Q: The target is a bacterial protein containing a barstar (barnase inhibitor) domain.

Target sequence: MVHIDANLITDWQTFHSVFAETFGFPKFYGLNMNAWVDCLSYLDDPSAEMSTVHVQPGQTLALVIDNAQSFKHRCPEQFEALVECAAFVNWRVVVAGGAPLLALAFYV

Starting nanobody: DVQLVESGGGLVQPGGSLRLSCAASGFTLSPYFSGWFRQAPGKEREFIGAISSSGIFMYYEVSEKGRFTISRDNSKNTLYLQMNSLRPEDTAVYYCAAPRDSGDPSDTAYWGQGTLVTVSS

Co-folded model of the target and the binder:
Amino acid sequence: MVHIDANLITDWQTFHSVFAETFGFPKFYGLNMNAWVDCLSYLDDPSAEMSTVHVQPGQTLALVIDNAQSFKHRCPEQFEALVECAAFVNWRVVVAGGAPLLALAFYV
Amino acid sequence: DVQLVESGGGLVQPGGSLRLSCAASGFTLSPYFSGWFRQAPGKEREFIGAISSSGIFMYYEVSEKGRFTISRDNSKNTLYLQMNSLRPEDTAVYYCAAPRDSGDPSDTAYWGQGTLVTVSS
């Protein structure tokens, strides 16, 4: 499982730096939600080199967002993007017959 | 009765443009992300891209970047795909899809019937 301390996130720049550091996104990471989706879509494929955090094929990563209530109030745009883009990563894999990659967990 | 109905397909010359529509009925698109897929003859269905519920975030597969634009009009319950600089390789049946919350992991999307796009001189 992976924990994100959302108290560290105050804007788009810190959103991307916290996720890039935690997941080990590649140096060419584009600091946008398209790049975020790309990087997290390969959690089950270490050879893609899109993160240093991996799961086995068919397994789901628990992604726990600590301090989510204050994060949602402080950064509603980033919070909404997180929730929708995580669901999108899962949906496109599940529609293709795979298992979901992310299990997003938080209290708000 | 839930339906997604694609329209706007047809024959177009290479380099041309085409705009596809996907109208939803019995189902409201606005709370959900939605996307476009295509299936060329003899090929597996491939993902083209998706658009967020608000229309602000759009994701495209790398191979289609720059030529295709997804948009939505929630007031008309409709999803769009603008295709520019069309090539013969873009010949396919184009499908829109939306998430389905059925509780069944094998049944996760509503699909349209598809609209045929043919790119040839």

A: All structures and outcomes here are computed predictions, and none has been checked by experiment.

Q: Numbering each chain sequentially, what happens when the binder has tryptophan in place of Phe33, leucine in place of Phe57 and valine in place of Ala109?

A: Phe33, in CDR1, touches the target's Ala87, Phe88 and Trp91. Phe57, in CDR2, meets target Met33, Asn34 and Cys85, and Ala109, in CDR3, meets Trp91. The variant ranks worse, so the starting design remains the template, the best so far and the base for further mutations. No reliable pose emerges to explain why.

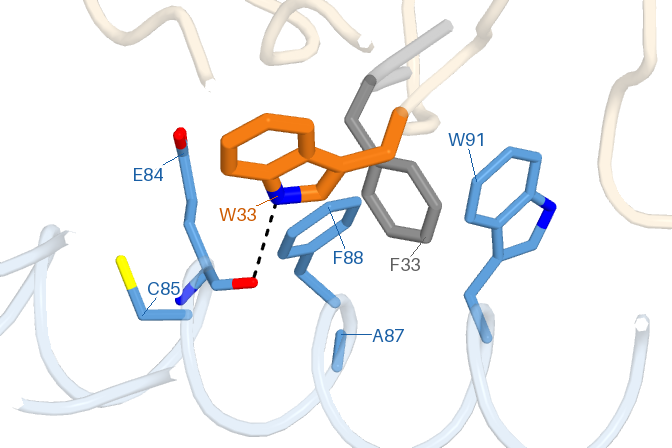
Tryptophan in place of Phe33 near target Phe88 and Trp91, with the old side chain gray, the new one orange and target residues blue. In every panel, a dashed line is a polar contact in that particular model; the text counts only contacts that most of the models share.

Q: What about lysine in place of Ser53, leucine in place of Thr108 and arginine in place of Ala109?

A: Ser53, in CDR2, hydrogen-bonds to target Glu84. In CDR3, Thr108 touches target Val94 and makes a backbone hydrogen bond to Trp91, which Ala109 also contacts. This set comes out behind in the prediction. Its placement is uncertain, though three larger side chains may crowd the interface.

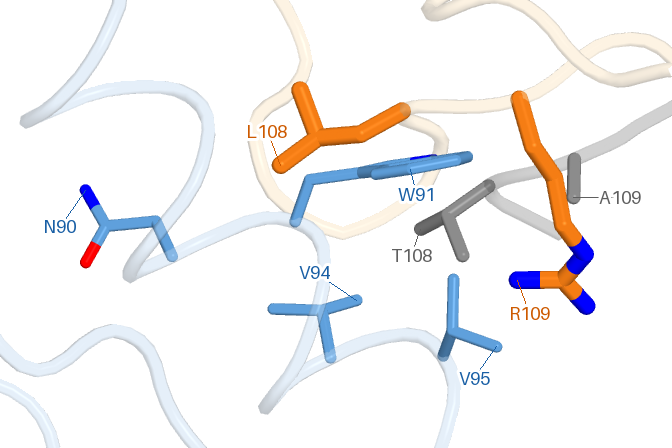
Leucine in place of Thr108 and arginine in place of Ala109, near target Trp91, Val94 and Val95.

Q: And leucine in place of Ala50, valine in place of Ala97 and alanine in place of Pro99?

A: Ala50, in CDR2, rests against target Phe88, while the other two, in CDR3, touch Trp91. The modelled interaction gets weaker. Without a dependable structure, the loss cannot be traced to one mutation.

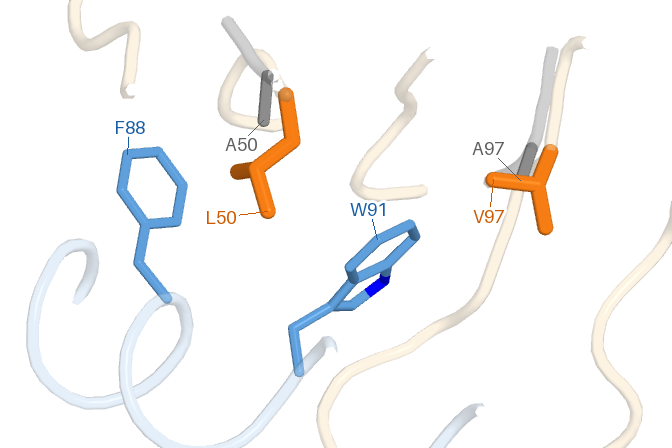
Leucine in place of Ala50 and valine in place of Ala97, beside target Phe88 and Trp91.

Q: Suppose the binder takes methionine in place of Phe33, arginine in place of Gly55 and glutamate in place of Pro105.

A: Phe33 sits on the target's hydrophobic patch of Ala87, Phe88 and Trp91. Gly55, in CDR2, has no lasting contact, and Pro105, in CDR3, only grazes target Val94. The combination ranks worse, with no clear binding arrangement. Glycine and proline often set a loop's shape, so replacing them might disturb it.

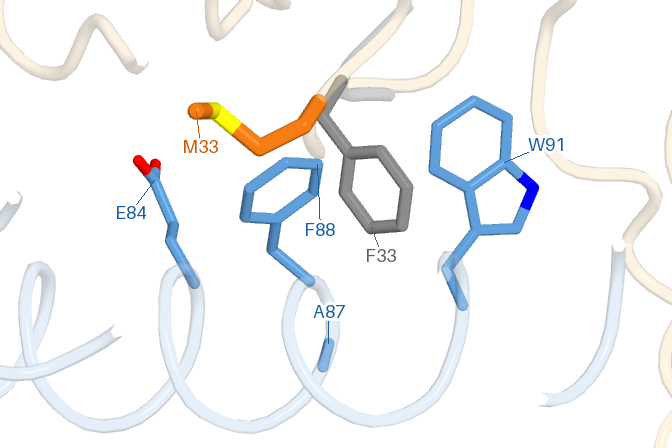
Methionine in place of Phe33, with target Glu84, Ala87, Phe88 and Trp91.

Q: How about tyrosine in place of Phe33, alanine in place of Ser53 and methionine in place of Tyr59?

A: The first two engage the hydrophobic patch and Glu84, respectively. Tyr59, in CDR2, touches target Asn34, Val37 and Phe88 and hydrogen-bonds to Asp38 and Arg92. These mutations are predicted to destabilize the complex. The new contacts are unresolved, but losing the hydroxyls at 53 and 59 together could contribute.

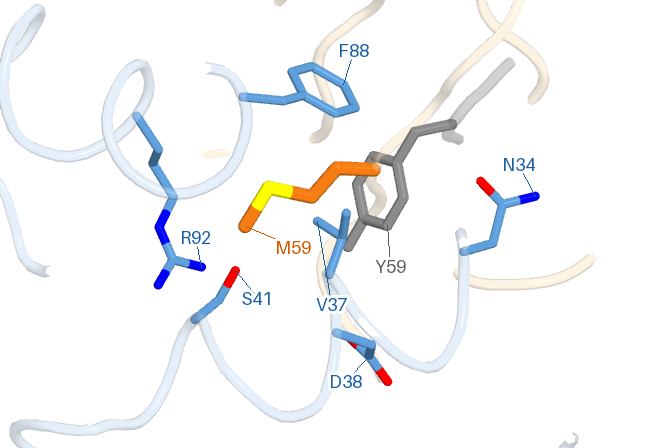
Methionine in place of Tyr59, among target Asn34, Asp38, Phe88 and Arg92.

Q: What does phenylalanine in place of Ala109 do alone?

A: Ala109 lies against target Trp91. The variant comes out behind in the prediction and cannot be placed reliably. There may be too little room here for a ring.

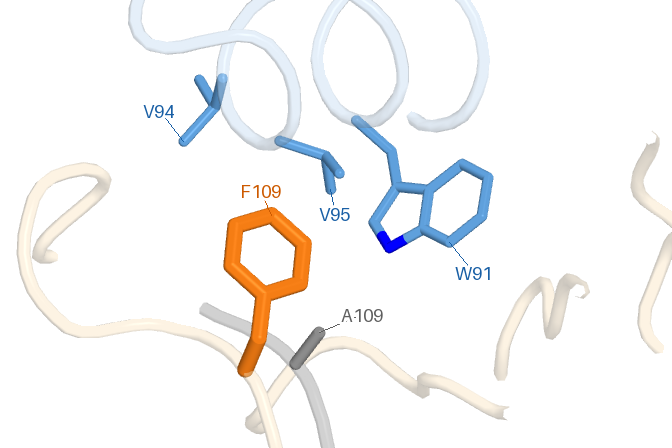
Phenylalanine in place of Ala109, near target Trp91, Val94 and Val95.

Q: What of leucine in place of Phe33, isoleucine in place of Ala50 and valine in place of Tyr59?

A: All three original residues touch target Phe88. With these replacements the modelled interaction gets weaker. The geometry is uncertain, though valine may be too short to cover the surface that Tyr59 spans.

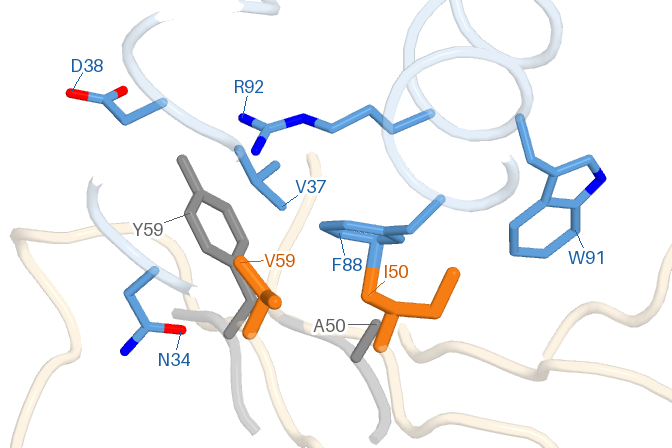
Valine in place of Tyr59 and isoleucine in place of Ala50, near target Val37, Phe88 and Trp91.

Q: And glycine in place of Ser53, histidine in place of Pro99 and proline in place of Asp101?

A: Ser53 bonds to target Glu84 and Pro99 touches Trp91, while Asp101, in CDR3, has no steady partner. The variant ranks worse. Moving a proline could reshape CDR3, but no trustworthy pose confirms that.

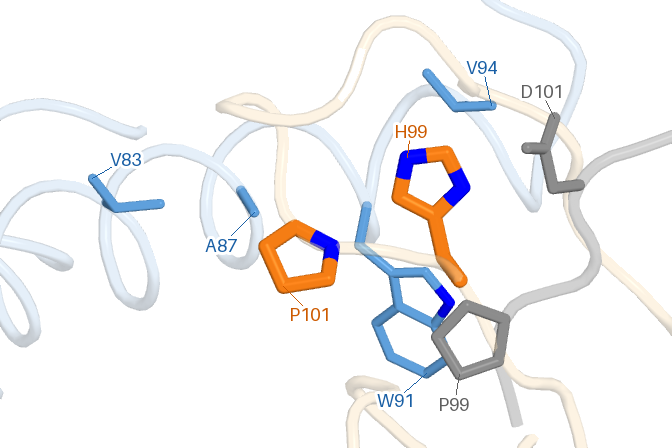
Histidine in place of Pro99 and proline in place of Asp101, near target Ala87 and Trp91.

Q: How does lysine in place of Tyr59 fare?

A: Tyr59 reaches across target Val37 and Phe88 and bonds to Asp38 and Arg92. Lysine is predicted to destabilize the complex, and its position is unclear. Although it could pair with Asp38, it lacks a flat ring and might repel Arg92.

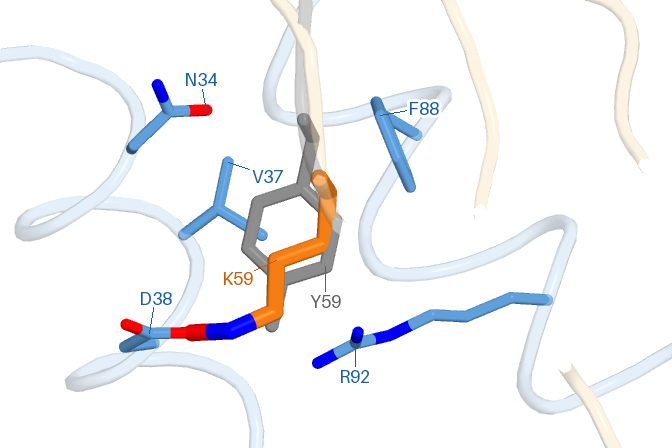
Lysine in place of Tyr59, with target Asp38, Phe88 and Arg92.

Q: What about aspartate in place of Phe33, threonine in place of Ser54 and threonine in place of Met58?

A: Phe33 covers the hydrophobic patch. In CDR2, Ser54 has no consistent contact, and Met58 makes a backbone hydrogen bond to target Asn34. In the prediction this variant comes out behind, without a settled pose. Burying a charge against nonpolar groups is a plausible cost, though aspartate is not examined alone.

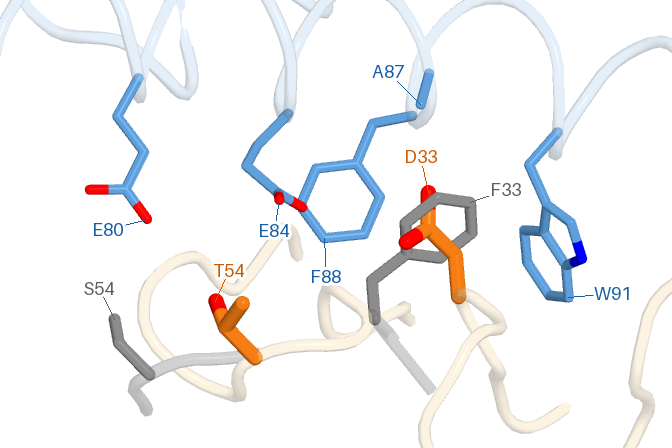
Aspartate in place of Phe33 and threonine in place of Ser54, near target Glu80, Glu84 and Phe88.

Q: And tryptophan in place of Thr108?

A: Thr108 touches target Val94 and has the backbone bond to Trp91. The modelled interaction gets weaker. No new contacts can be assigned with confidence, but the bulky indole may be hard to accommodate.

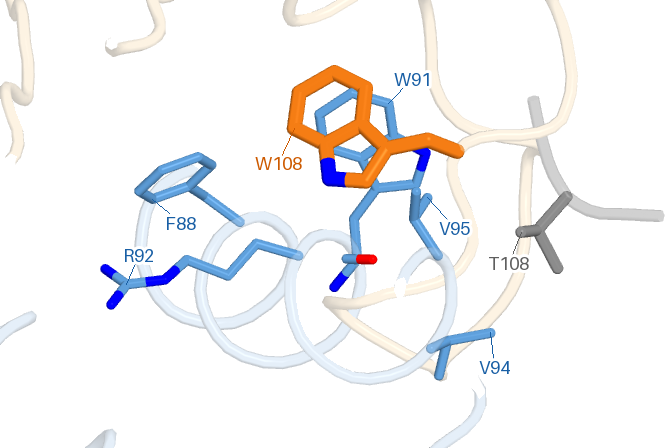
Tryptophan in place of Thr108, with the variant laid onto the template's pose near target Trp91, Val94 and Val95.

Q: What follows from arginine in place of Phe33, alanine in place of Ser53 and leucine in place of Phe57?

A: On the target, these residues meet the hydrophobic patch, Glu84, and the surface around Met33 and Cys85, respectively. The variant ranks worse, its docking uncertain. A charge on the patch, a lost hydroxyl or a lost ring could each matter.

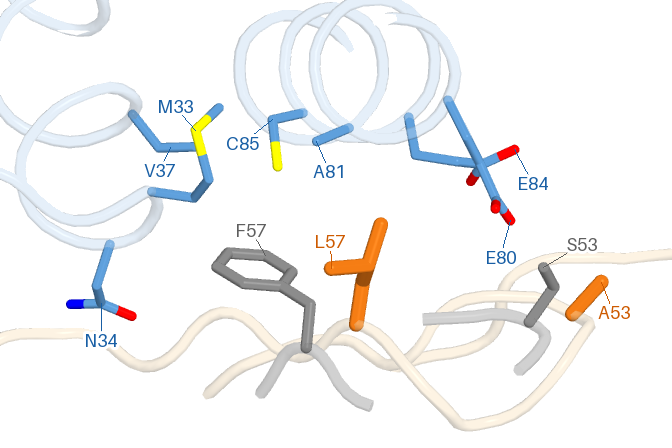
Leucine in place of Phe57 and alanine in place of Ser53, near target Met33, Glu84 and Cys85.

Q: What does isoleucine in place of Ala50 do by itself?

A: Ala50 touches only target Phe88. The ranking is about the same, and the template stays. Isoleucine keeps that contact and reaches Trp91, so there seems to be room, without evident benefit. Its earlier combination probably suffers from the mutations at 33 or 59, or from their interplay with it.

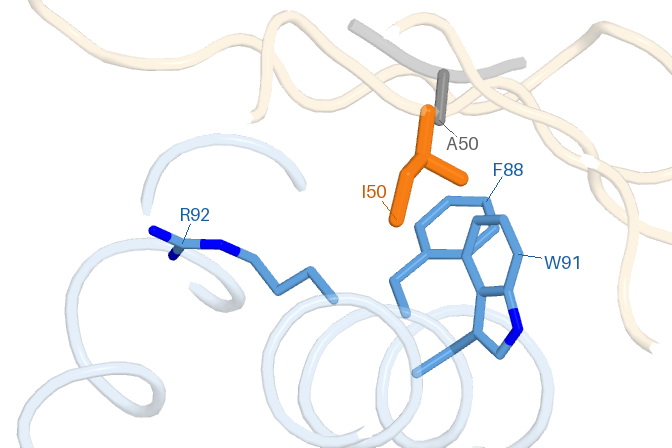
Isoleucine in place of Ala50, beside target Phe88, Trp91 and Arg92.

Q: And phenylalanine in place of Tyr59?

A: Tyr59 offers both ring contacts and hydrogen bonds to target Asp38 and Arg92. The variant comes out roughly level in the prediction and is not kept. Phenylalanine loses Asp38 and Arg92 but retains Asn34, Val37 and Phe88, while binder Phe57 trades target Cys85 for Ala81. The ring appears to matter more than the hydroxyl.

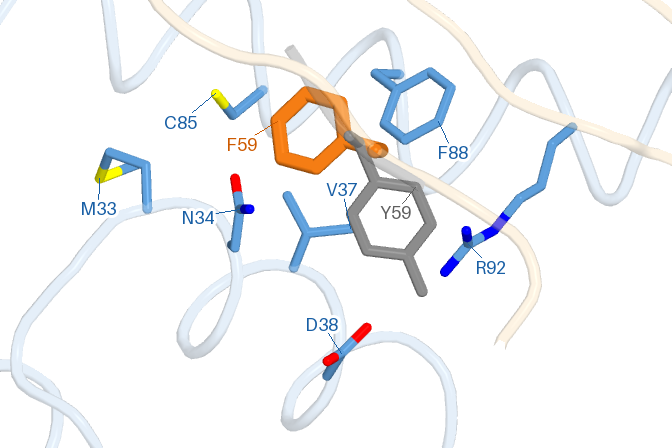
Phenylalanine in place of Tyr59, among target Asn34, Val37, Asp38, Phe88 and Arg92.

Q: How about tyrosine in place of Phe33, arginine in place of Ser53 and arginine in place of Phe57?

A: Phe33 lies on the hydrophobic patch, Ser53 bonds to target Glu84, and Phe57 touches target Met33, Asn34 and Cys85. The set is predicted to destabilize the complex and yields no convincing pose. Nearby target glutamates might attract arginine, but any attraction apparently fails to offset the costs.

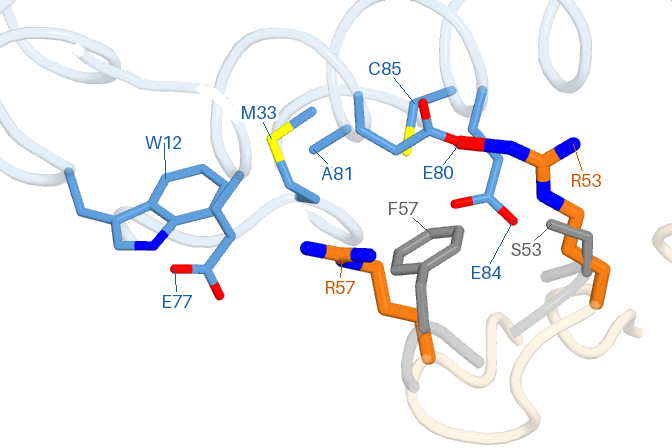
Arginine in place of both Phe57 and Ser53, near target Glu77, Glu80 and Glu84.

Q: What happens with only methionine in place of Phe33?

A: Phe33 contacts target Ala87, Phe88 and Trp91. This variant ranks far better and becomes the template. Methionine keeps the same partners, while binder Ala50 gains target Trp91 and binder Ser52 gains Glu84 and Phe88. Binder Phe47 loses Phe88, Phe57 loses target Met33, and Thr108 loses its backbone bond to Trp91.

A flexible nonpolar chain may fit around the target's rings better than a rigid one. The earlier setback with this methionine therefore probably involves the accompanying mutations at 55 and 105.

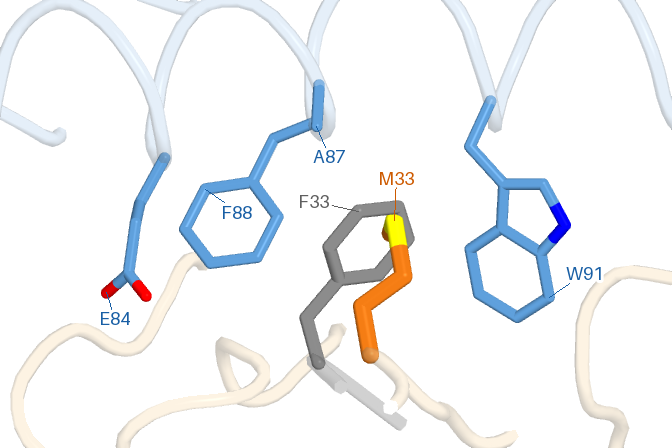
Methionine in place of Phe33, beside target Ala87, Phe88 and Trp91.

Q: On that template, what about tryptophan in place of the binder's Met33?

A: Methionine lies against target Ala87, Phe88 and Trp91. The modelled interaction gets weaker, so methionine stays. Tryptophan keeps those partners and adds hydrogen bonds involving backbone atoms with Glu84 and Trp91. Binder Phe47 regains Phe88 and Ala109 reaches target Val95, but binder Ser52 loses Phe88 and Glu84, including a hydrogen bond to the latter. The large ring may gain its contacts at the expense of CDR2's fit.

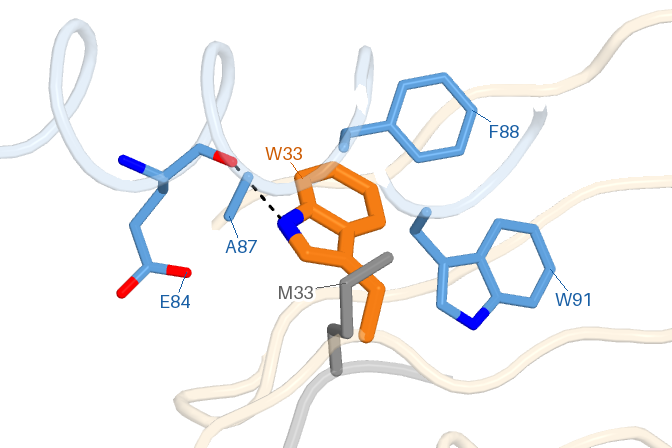
Tryptophan in place of binder Met33, with target Glu84, Ala87, Phe88 and Trp91.

Q: And alanine in place of Pro99, isoleucine in place of Asp101 and isoleucine in place of Ser106?

A: Of these CDR3 residues, only Pro99 has a steady contact, with target Trp91. The variant comes out far ahead in the prediction, and all three mutations are kept. Ala99 still touches Trp91, Ile101 reaches target Glu84 and Ala87, and Ile106 meets Ala87, Asn90 and Trp91.

Binder Ser54 and Thr108 gain hydrogen bonds to target Glu80 and Trp91, respectively. Phe57 trades Glu84 for target Trp12, and Ser52 loses its Glu84 bond and Phe88 contact. The isoleucines plausibly extend the nonpolar cover over the helix, though no single mutation can be credited.

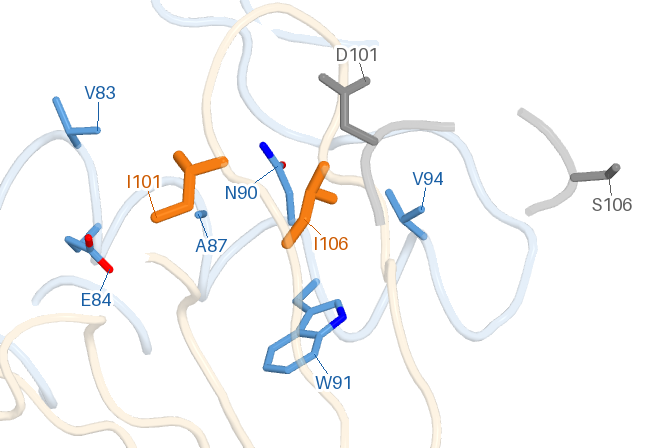
Isoleucine in place of both Ser106 and Asp101, with the old binder laid onto the new pose near target Glu84, Ala87, Asn90 and Trp91.

Q: Which design is best overall?

A: The one with Met33, Ala99, Ile101 and Ile106, which ranks far better than the start and has a confidently predicted interface.

Its sequence: DVQLVESGGGLVQPGGSLRLSCAASGFTLSPYMSGWFRQAPGKEREFIGAISSSGIFMYYEVSEKGRFTISRDNSKNTLYLQMNSLRPEDTAVYYCAAARISGDPIDTAYWGQGTLVTVSS

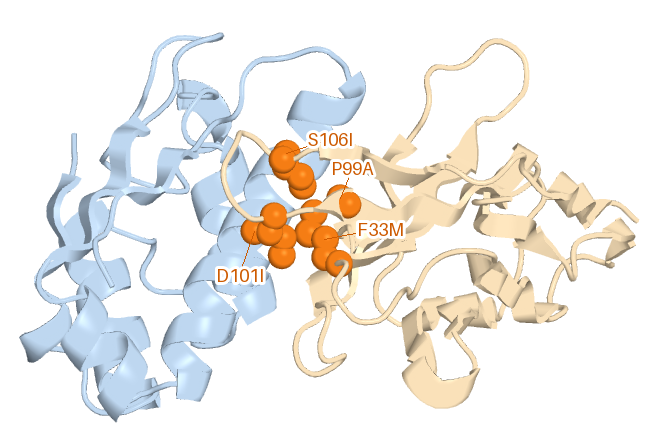
The whole final complex, with the target pale blue, the binder pale orange and side chains that differ from the start as orange spheres.

Q: What does this target want from a binder?

A: The predictions favor nonpolar cover over the target's helical Ala87, Phe88 and Trp91. On the binder, that means flexible methionine at 33 and, as a set, alanine at 99 with isoleucines at 101 and 106. They also favor an aromatic ring at 59, with or without its hydroxyl, while 50 accepts alanine or isoleucine. The best model keeps serines at 53 and 54 bonded to target Glu84 and Glu80, and Phe57 against target Trp12 and Met33, though their separate contributions are unknown.

The predictions disfavor tryptophan at 33 or 108, phenylalanine at 109 and lysine at 59. Charged residues at 33, 53 and 57 also look unpromising, but that evidence comes only from combined mutations.